Biochemist: Let's work through a minibinder of 77 residues against the pentacotripeptide-repeat region of PRORP domain-containing protein from Asparagus officinalis, possibly just one domain of it. These are the sequences.

Target: MAELSRDLDELNLKPDACTYNILIRSAKSIDCALNLFDEMLERGIEPSIVTFGTLISALCNNSKLDEAFKLKEEMPRLYNIEPNAFVYAALIKALCKSGKLEEALSLRREISGLDSAVYSTLIRALFTDERV

Starting binder: MFIEEYLKFLSKRKRERLEKFLDELKEEDEDLYRRIVALLIIAGNNKKALMRIFSAAAKKDRKNADVYEKVYRIIFG

Co-folded model of the target and the binder:
């Protein structure tokens, strides 16, 4: 934590949320991505919906489904950010891949406002191949 | 199975055909089976969503286009 913060300062990096979103997406491992998220919070930089979408997708791709659901639940409670269709699609895809069909169906029922834009987002998320 | 709860607009015959096809697919290609199941769950009981999703799947995953088209034909044919 402190070492990573000092390294960024030594490189004269002046990061904002966009900077952290790029770093998190480019991380070589899920542990690195999570450390960058912790660093973002320690520096007082507010996460965005893009931050959470990136992290949740990475957690799902690394078989850390419990942590992905914990983060999804924390989004509105701790950060005042509602999960979007991309977040739901990533979680549903991961649940199906793990064979947890009843949980995927239950989560699908939480999605409201099923218009053309929501379906377009869900389709895009289902075919996004991100590997952190 | 979940298809009855899930795709309520399908006739019994179509549900049975789809279940048989999916059971066979699971034995042949479990990863593709799970992808198909995810597409069905996301679309829900919505015909327009099913048409859009399986059409997009066939375009984006061309090596498996025949499988997406087969599912489409069972549902809508």
């Amino acid at each position: 934590m402190a070492e990573l913060s000092r390294d960024l300062d030594e490189l004269n990096l002046k990061p904002d949320a966009c900077t952290y979103n790029i770093l998190i997406r480019s991380a070589k491992s899920i542990d690195c991505a999570l450390n960058l998220f912790d660093e973002m919070l320690e520096r007082g930089i507010e996460p965005s919906i893009v931050t959470f979408g990136t992290l949740i997708s990475a957690l799902c791709n690394n078989s850390k489904l419990d942590e992905a659901f914990k983060l999804k639940e924390e989004m509105p409670r701790l950060y005042n950010i509602e999960p979007n269709a991309f977040v739901y699609a990533a979680l549903i895809k991961a649940l199906c891949k793990s064979g947890k069909l009843e949980e995927a169906l239950s989560l699908r029922r939480e999605i409201s406002g099923l218009d053309s834009a929501v379906y377009s987002t869900l389709i895009r998320a289902l075919f996004t191949d991100e590997r952190v | 199975m979940f298809i009855e709860e899930y795709l309520k607009f399908l006739s019994k015959r179509k549900r049975e055909r789809l279940e048989k096809f999916l059971d066979e697919l699971k034995e042949e290609d479990e990863d593709l089976y799970r992808r198909i199941v995810a597409l069905l769950i996301i679309a829900g009981n919505n015909k327009k969503a099913l048409m859009r999703i399986f059409s997009a799947a066939a375009k984006k995953d061309r090596k498996n286009a025949d499988v997406y088209e087969k599912v489409y034909r069972i549902i809508f044919g």

How does the starting design sit?

Structural biologist: Mostly through helices 3 and 4, with help from helix 1. Every structure and every binding effect here is computed by a model, not measured in a laboratory. In the modelled complex, binder Ile41 and Ile42 on helix 3 lie against a nonpolar stretch of the target that includes Ile92, Leu105, Leu122 and Leu126. Binder Arg34 hydrogen-bonds to the backbone of target Lys97. On helix 4, binder Ile53 meets target Ile123, while Ala57 and Lys60 meet target Phe127. From helix 1, binder Glu5 forms a salt bridge with target Arg109, and Tyr6 rests on target Leu105.

Biochemist: Start with Lys60, on helix 4. The mutation is K60M, trading a charged chain for a nonpolar one of similar length. What happens?

Structural biologist: K60M is predicted to weaken binding, so the starting design remains the running best. Lys60 lies along target Phe127, whereas the model can't place Met60 with any certainty. The loss of positive charge may matter, though that is an inference.

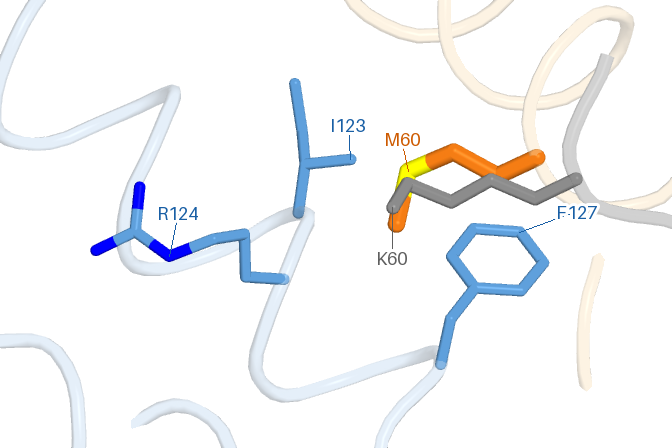
K60M, with the old side chain in gray, the new one in orange and target residues Ile123, Arg124 and Phe127 in blue. The close-ups each come from a single predicted structure, whose polar contacts are dashed; the description keeps to bonds found in a majority of the models.

Biochemist: The next mutant carries two mutations, R35K on helix 3 and A49L on helix 4. One keeps its charge; the other adds nonpolar bulk.

Structural biologist: Together they are predicted to strengthen binding, and the pair is carried forward. Arg35 only grazes target Phe127, and Lys35 makes no lasting contact. Ala49 touches target Tyr119; Leu49 touches both Tyr119 and Leu122. A larger nonpolar side chain plausibly suits that spot, but the two mutations aren't separated here.

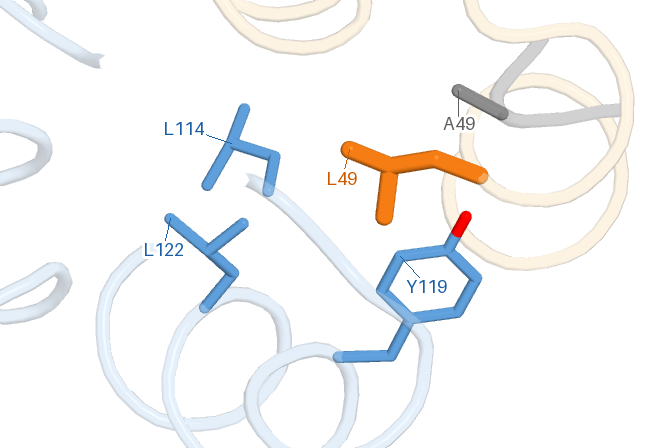
A49L beside target residues Leu114, Tyr119 and Leu122.

Biochemist: Now I41L on helix 3 with A56W on helix 4: a subtle change of shape and a very large gain in size.

Structural biologist: This mutant is predicted to weaken binding strongly, and the running best stands. Ile41 sits among target Leu101, Ala104, Leu105 and Arg108, and its backbone hydrogen-bonds to Arg108. Ala56 rests on target Phe127. Neither replacement is placed reliably. Tryptophan's bulk could be hard to fit at 56, but the pair doesn't show which mutation does the harm.

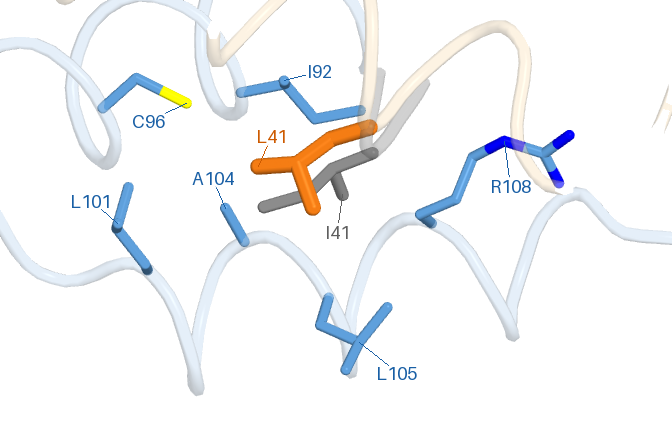
I41L beside target residues Ile92, Cys96, Leu101, Ala104, Leu105 and Arg108.

Biochemist: L39I is a single mutation on helix 3. Leucine and isoleucine have the same atoms, differently branched. Does that matter?

Structural biologist: It is predicted to strengthen binding, so Ile39 joins the running best. Leu39 touches target Leu126 and Phe127; Ile39 keeps only Leu126. Elsewhere, Lys35 gains Phe127 and Ile42 gains Leu122, while Asn46 loses a hydrogen bond to Tyr119. With contacts both won and lost, the model gives no clear reason for the gain.

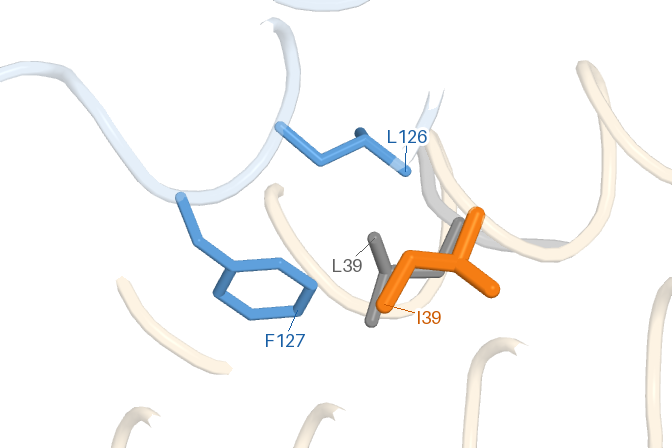
L39I beside target residues Leu126 and Phe127.

Biochemist: Next come two aromatic replacements, Y6W on helix 1 and I53Y on helix 4.

Structural biologist: Binding is predicted to weaken strongly, and neither mutation is kept. Tyr6 touches target Leu105 and hydrogen-bonds to its backbone. Trp6 loses that bond, though it spreads over Leu105, Arg108 and Arg109. Ile53 touches target Ile123 and Leu126; Tyr53 keeps Ile123 and bonds to the backbone of Tyr119. Binder Leu49 also loses target Asp115 and Leu122. The larger rings may disturb neighboring contacts, but the blame can't be divided between them.

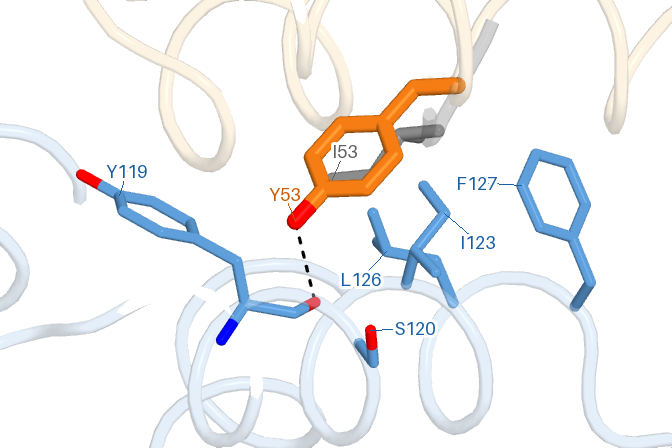
I53Y beside target residues Tyr119, Ser120, Ile123, Leu126 and Phe127.

Biochemist: Ala38 is a small residue on helix 3, facing the target. What does A38Y do?

Structural biologist: A38Y is predicted to weaken binding strongly, and Ala38 stays. That is despite more contacts: Ala38 touches target Lys93 and Cys96, and Tyr38 adds Ile92, Leu122 and Leu126. Meanwhile, Tyr6 loses its hydrogen bond to the Leu105 backbone, and Ile41 loses Ile92. The likely problem is size, with the big ring gaining its own contacts at its neighbors' expense.

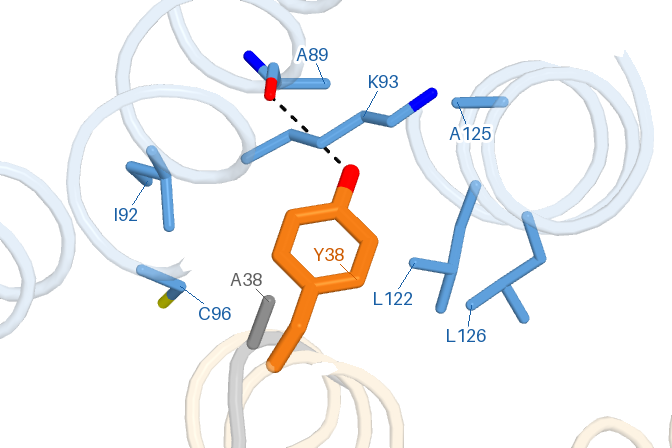
A38Y beside target residues Ala89, Ile92, Lys93, Cys96, Leu122, Ala125 and Leu126.

Biochemist: Back to Lys60, this time with K60D, which is shorter and reverses the charge.

Structural biologist: The prediction is a strong weakening, and Lys60 remains. In the running best it reaches target Ile123 and Phe127, but Asp60 has no dependable position in the model. A short, negatively charged side chain probably can't replace lysine's long reach over those nonpolar residues.

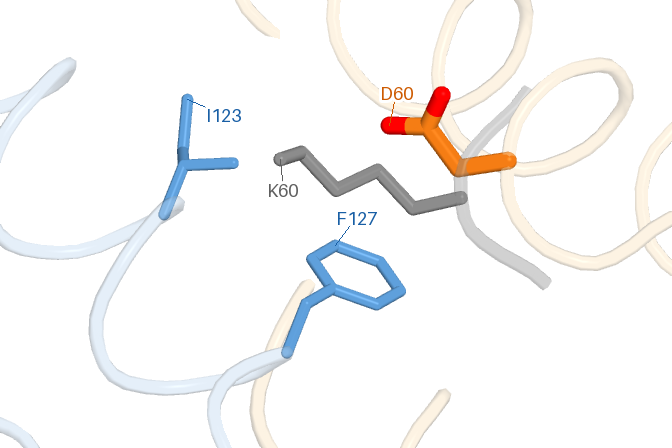
K60D beside target residues Ile123 and Phe127.

Biochemist: Then F2I on helix 1 with K48E at helix 4. The first removes an aromatic ring, and the second reverses a charge.

Structural biologist: This mutant is predicted to leave binding about unchanged, and it isn't carried forward. Phe2 and Ile2 both touch target Leu101 and Leu105, so a nonpolar side chain seems sufficient there. Lys48 only skims target Ser116, while Glu48 contacts it more firmly. Tyr6 loses its hydrogen bond to the Leu105 backbone. Small opposing effects could be hidden in the pair.

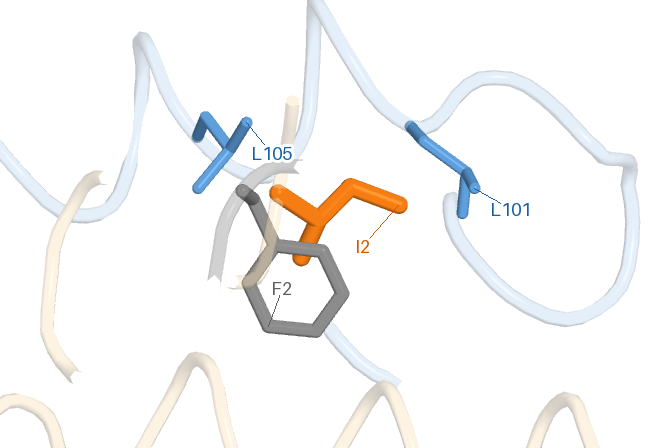
F2I beside target residues Leu101 and Leu105.

Biochemist: Two alanines change next: A38K on helix 3 and A57L on helix 4.

Structural biologist: Together they are predicted to weaken binding strongly, so both alanines stay. Ala38 touches target Lys93 and Cys96, and Ala57 touches Phe127. Neither new side chain is placed reliably. Lys38 would bring a positive charge toward target Lys93, which may be unfavorable, but this mutant can't tell us how much each mutation contributes.

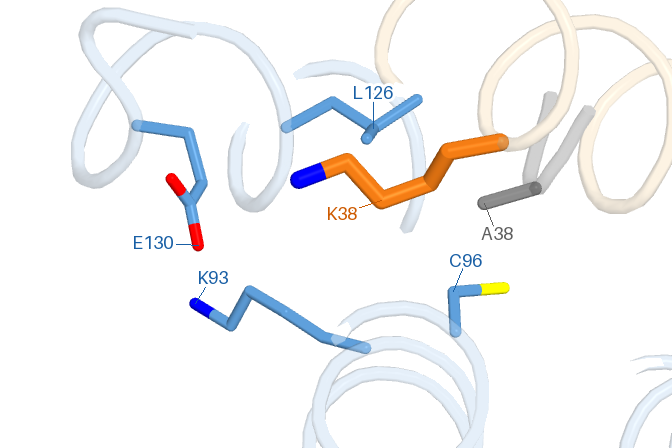
A38K beside target residues Lys93, Cys96, Leu126 and Glu130.

Biochemist: What about L49N and R52N, both on helix 4? Each puts in a short, polar, uncharged side chain.

Structural biologist: Binding is predicted to weaken strongly, and the running best is unchanged. Leu49 rests on target Asp115, Tyr119 and Leu122, and Arg52 lies against Tyr119. The model settles on no clear placement for either asparagine. Asparagine is a poor substitute for leucine's nonpolar surface or arginine's length, though the two losses remain entangled.

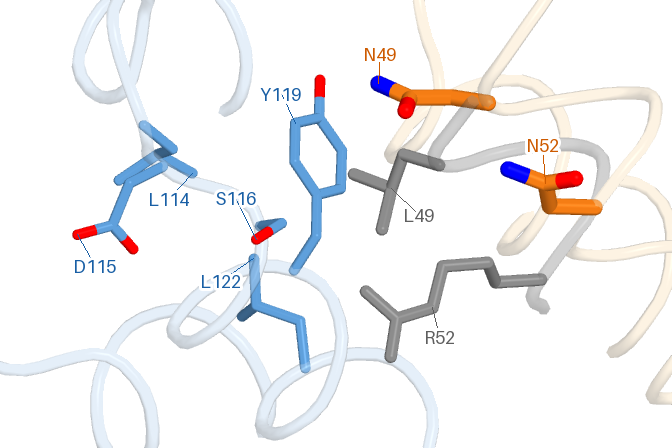
L49N and R52N beside target residues Leu114, Asp115, Ser116, Tyr119 and Leu122.

Biochemist: E5D on helix 1 and I53V on helix 4 are both conservative, each a slightly smaller version of the original.

Structural biologist: Even so, the pair is predicted to weaken binding strongly and is dropped. Glu5 has a salt bridge to target Arg109; Asp5, with the same charge on a shorter chain, makes no lasting contact. Val53 keeps Ile123 and gains Tyr119, but loses Leu126. The shorter reach at position 5 is a plausible cause, but not an isolated one.

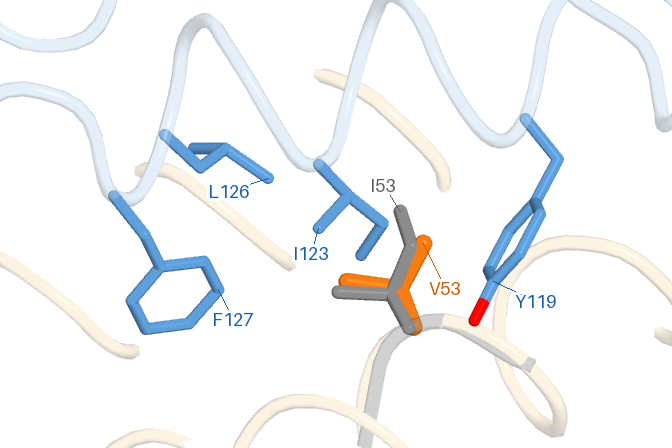
I53V beside target residues Tyr119, Ile123, Leu126 and Phe127.

Biochemist: Now E5Q on helix 1 with R34L on helix 3. Both remove a charge.

Structural biologist: They are predicted to weaken binding strongly, so Glu5 and Arg34 remain. Glu5 pairs with target Arg109, and neutral glutamine can't form that salt bridge. Arg34 touches Cys96 and Lys97 and hydrogen-bonds to the Lys97 backbone, which leucine's side chain can't do. Neither replacement is confidently positioned, and their effects can't be separated.

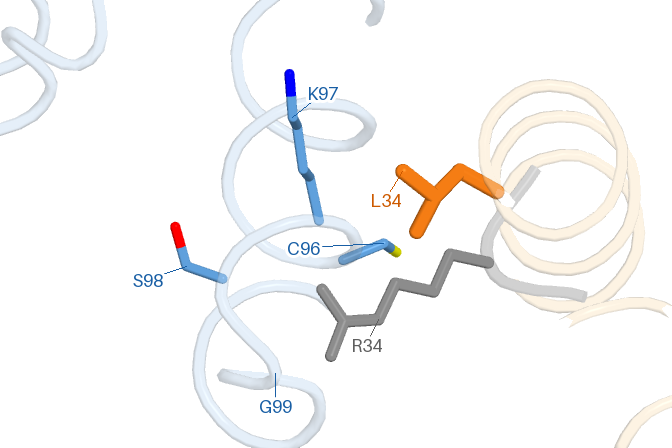
R34L beside target residues Cys96, Lys97, Ser98 and Gly99.

Biochemist: A57L can also be tested by itself, with Ala38 left in place. What then?

Structural biologist: Alone, A57L is still predicted to weaken binding strongly, and Ala57 is retained. So this mutation is harmful without any help from A38K. Ala57 sits against target Phe127, while Leu57 has no reliable placement. The extra bulk probably doesn't fit.

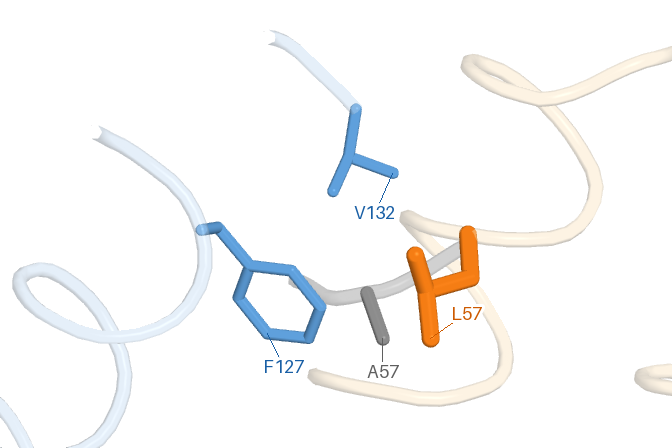
A57L beside target residues Phe127 and Val132.

Biochemist: Next are K48F and I53E on helix 4, one swapping charge for an aromatic ring, the other putting a charge on a nonpolar site.

Structural biologist: The mutant is predicted to weaken binding strongly, and the running best holds. Phe48 makes no lasting contact. Glu53 gains a hydrogen bond to target Ser120 and a salt bridge with Arg124, but gives up Leu126. Those polar gains may not repay placing a charge where nonpolar contact is favored, although K48F could also contribute.

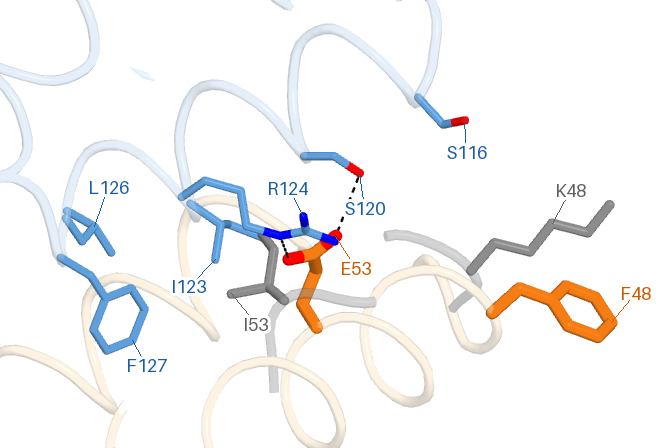
I53E and K48F beside target residues Ser116, Ser120, Ile123, Arg124, Leu126 and Phe127.

Biochemist: V37M on helix 3 lengthens a nonpolar side chain. It comes with K48E on helix 4.

Structural biologist: This pair is predicted to strengthen binding, and both mutations enter the running best. Val37 merely brushes target Cys96 and Leu101, whereas Met37 settles on Leu101, where its longer chain may help. Glu48, like Lys48, only skims Ser116. Nearby, Tyr33 gains Leu101 and Arg34 gains Gly99. The gain belongs to the pair, since V37M isn't tested alone.

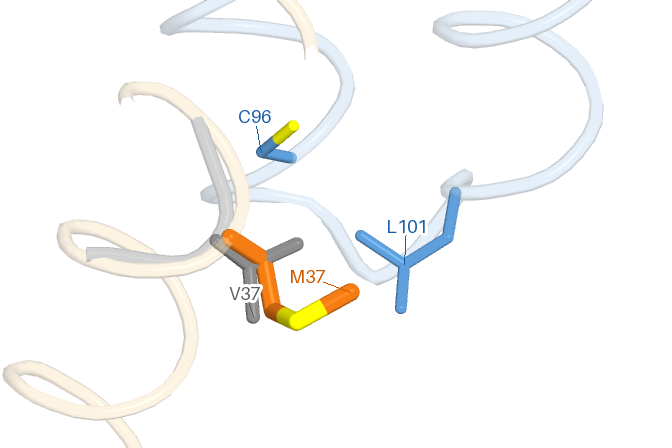
V37M beside target residues Cys96 and Leu101.

Biochemist: K60M was tried on the starting design. What does it do on this running best?

Structural biologist: It is predicted to weaken binding strongly, so Lys60 is kept. Here Met60 is placed well enough to touch the same target residues as lysine, Ile123 and Phe127. Tyr6 loses Arg108 and Tyr33 loses Leu101, but the contacts at 60 itself don't explain the drop. Lost positive charge is a possible reason.

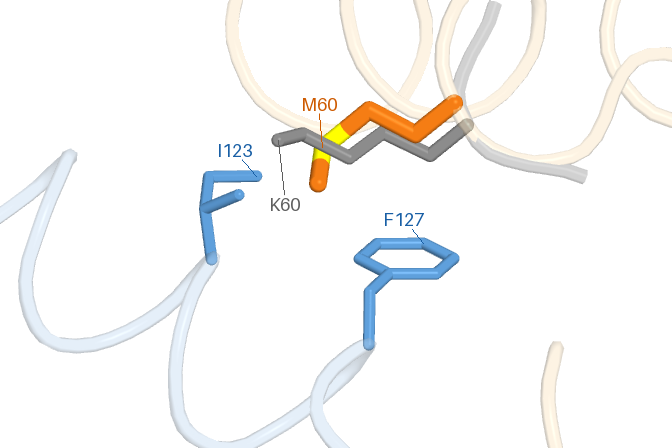
K60M beside target residues Ile123 and Phe127.

Biochemist: R17K on helix 2 and R73E on helix 5 lie away from the interface. The first keeps its charge; the second reverses it.

Structural biologist: The two are predicted to weaken binding strongly and are rejected. None of the four side chains, old or new, makes a lasting target contact. Leu49 loses Asp115 and Ile53 loses Tyr119, but nothing in the contacts accounts for so large an effect.

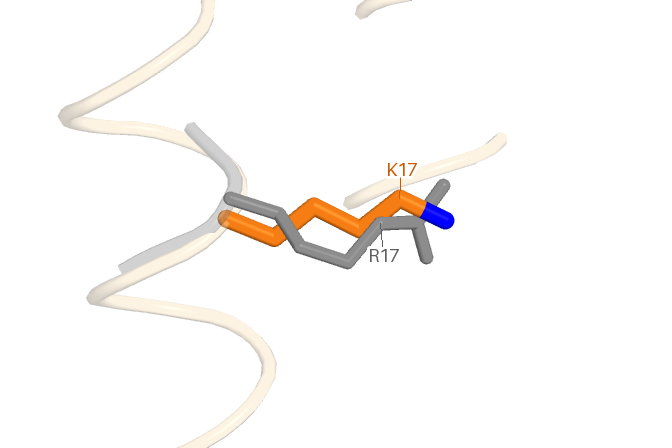
R17K, with no target residue close enough to be drawn.

Biochemist: And Y68W on helix 5, one aromatic residue for a larger one?

Structural biologist: Y68W is predicted to weaken binding strongly, and Tyr68 stays. Both side chains only graze target Phe127. Arg34 loses Gly99, Leu49 loses Leu122 and Ile53 loses Leu126, but why a change at 68 would cause this isn't clear.

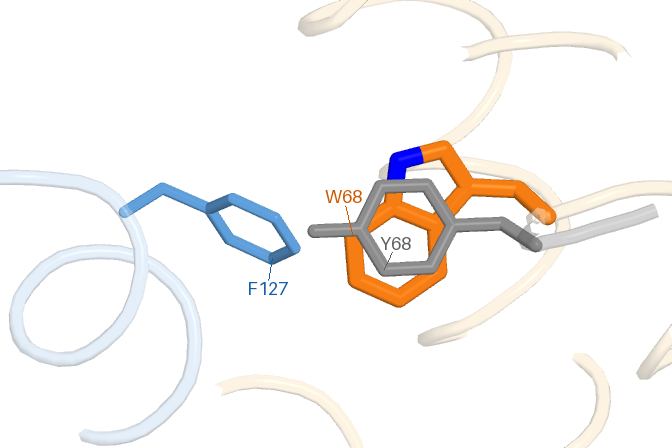
Y68W beside target residue Phe127.

Biochemist: So which design is the overall best?

Structural biologist: The one carrying R35K, V37M, L39I, K48E and A49L. Its binding is predicted to be far stronger than the starting design's.

Final binder: MFIEEYLKFLSKRKRERLEKFLDELKEEDEDLYRKIMAILIIAGNNKELLMRIFSAAAKKDRKNADVYEKVYRIIFG

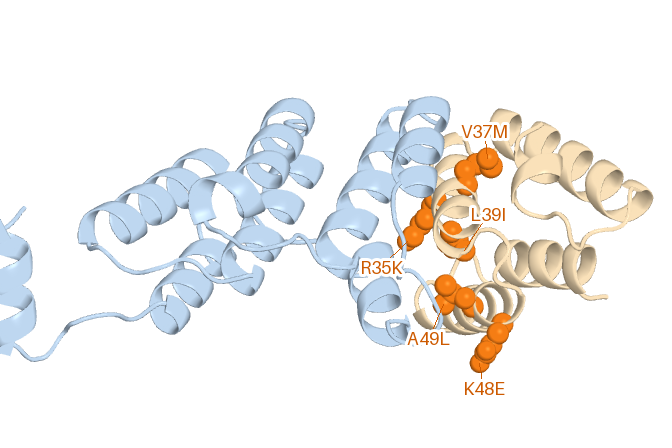
The whole final complex, with the target in pale blue, the binder in pale orange and the side chains that differ from the start as orange spheres.

Biochemist: What does this target want from a binder, then?

Structural biologist: The predictions favor a nonpolar core on helices 3 and 4. Isoleucine at 39 is supported by a mutation tested alone. Leucine at 49 and methionine at 37 also look favorable, but each arrived with a partner. Ile41 and Ile53 are best kept, though their replacements were only tested in pairs.

Around that core, the predictions favor Glu5 facing target Arg109 and Arg34 reaching the Lys97 backbone, again with paired evidence. Lys60 has firmer support: methionine and aspartate both fail there as single mutations, which fits a need for both length and positive charge.

Biochemist: And what should be avoided?

Structural biologist: Bulk at the small sites. Tyrosine at 38 and leucine at 57 are each predicted to be harmful alone; tryptophan at 56 is suspect, but was tested only with I41L. Extra contacts aren't enough, as Tyr38 shows. Short polar side chains at 49 and 52 look unfavorable as a pair. Position 2 seems to tolerate either phenylalanine or isoleucine. Finally, leave Tyr68 alone, and treat changes far from the interface with care, even where the contacts offer no explanation.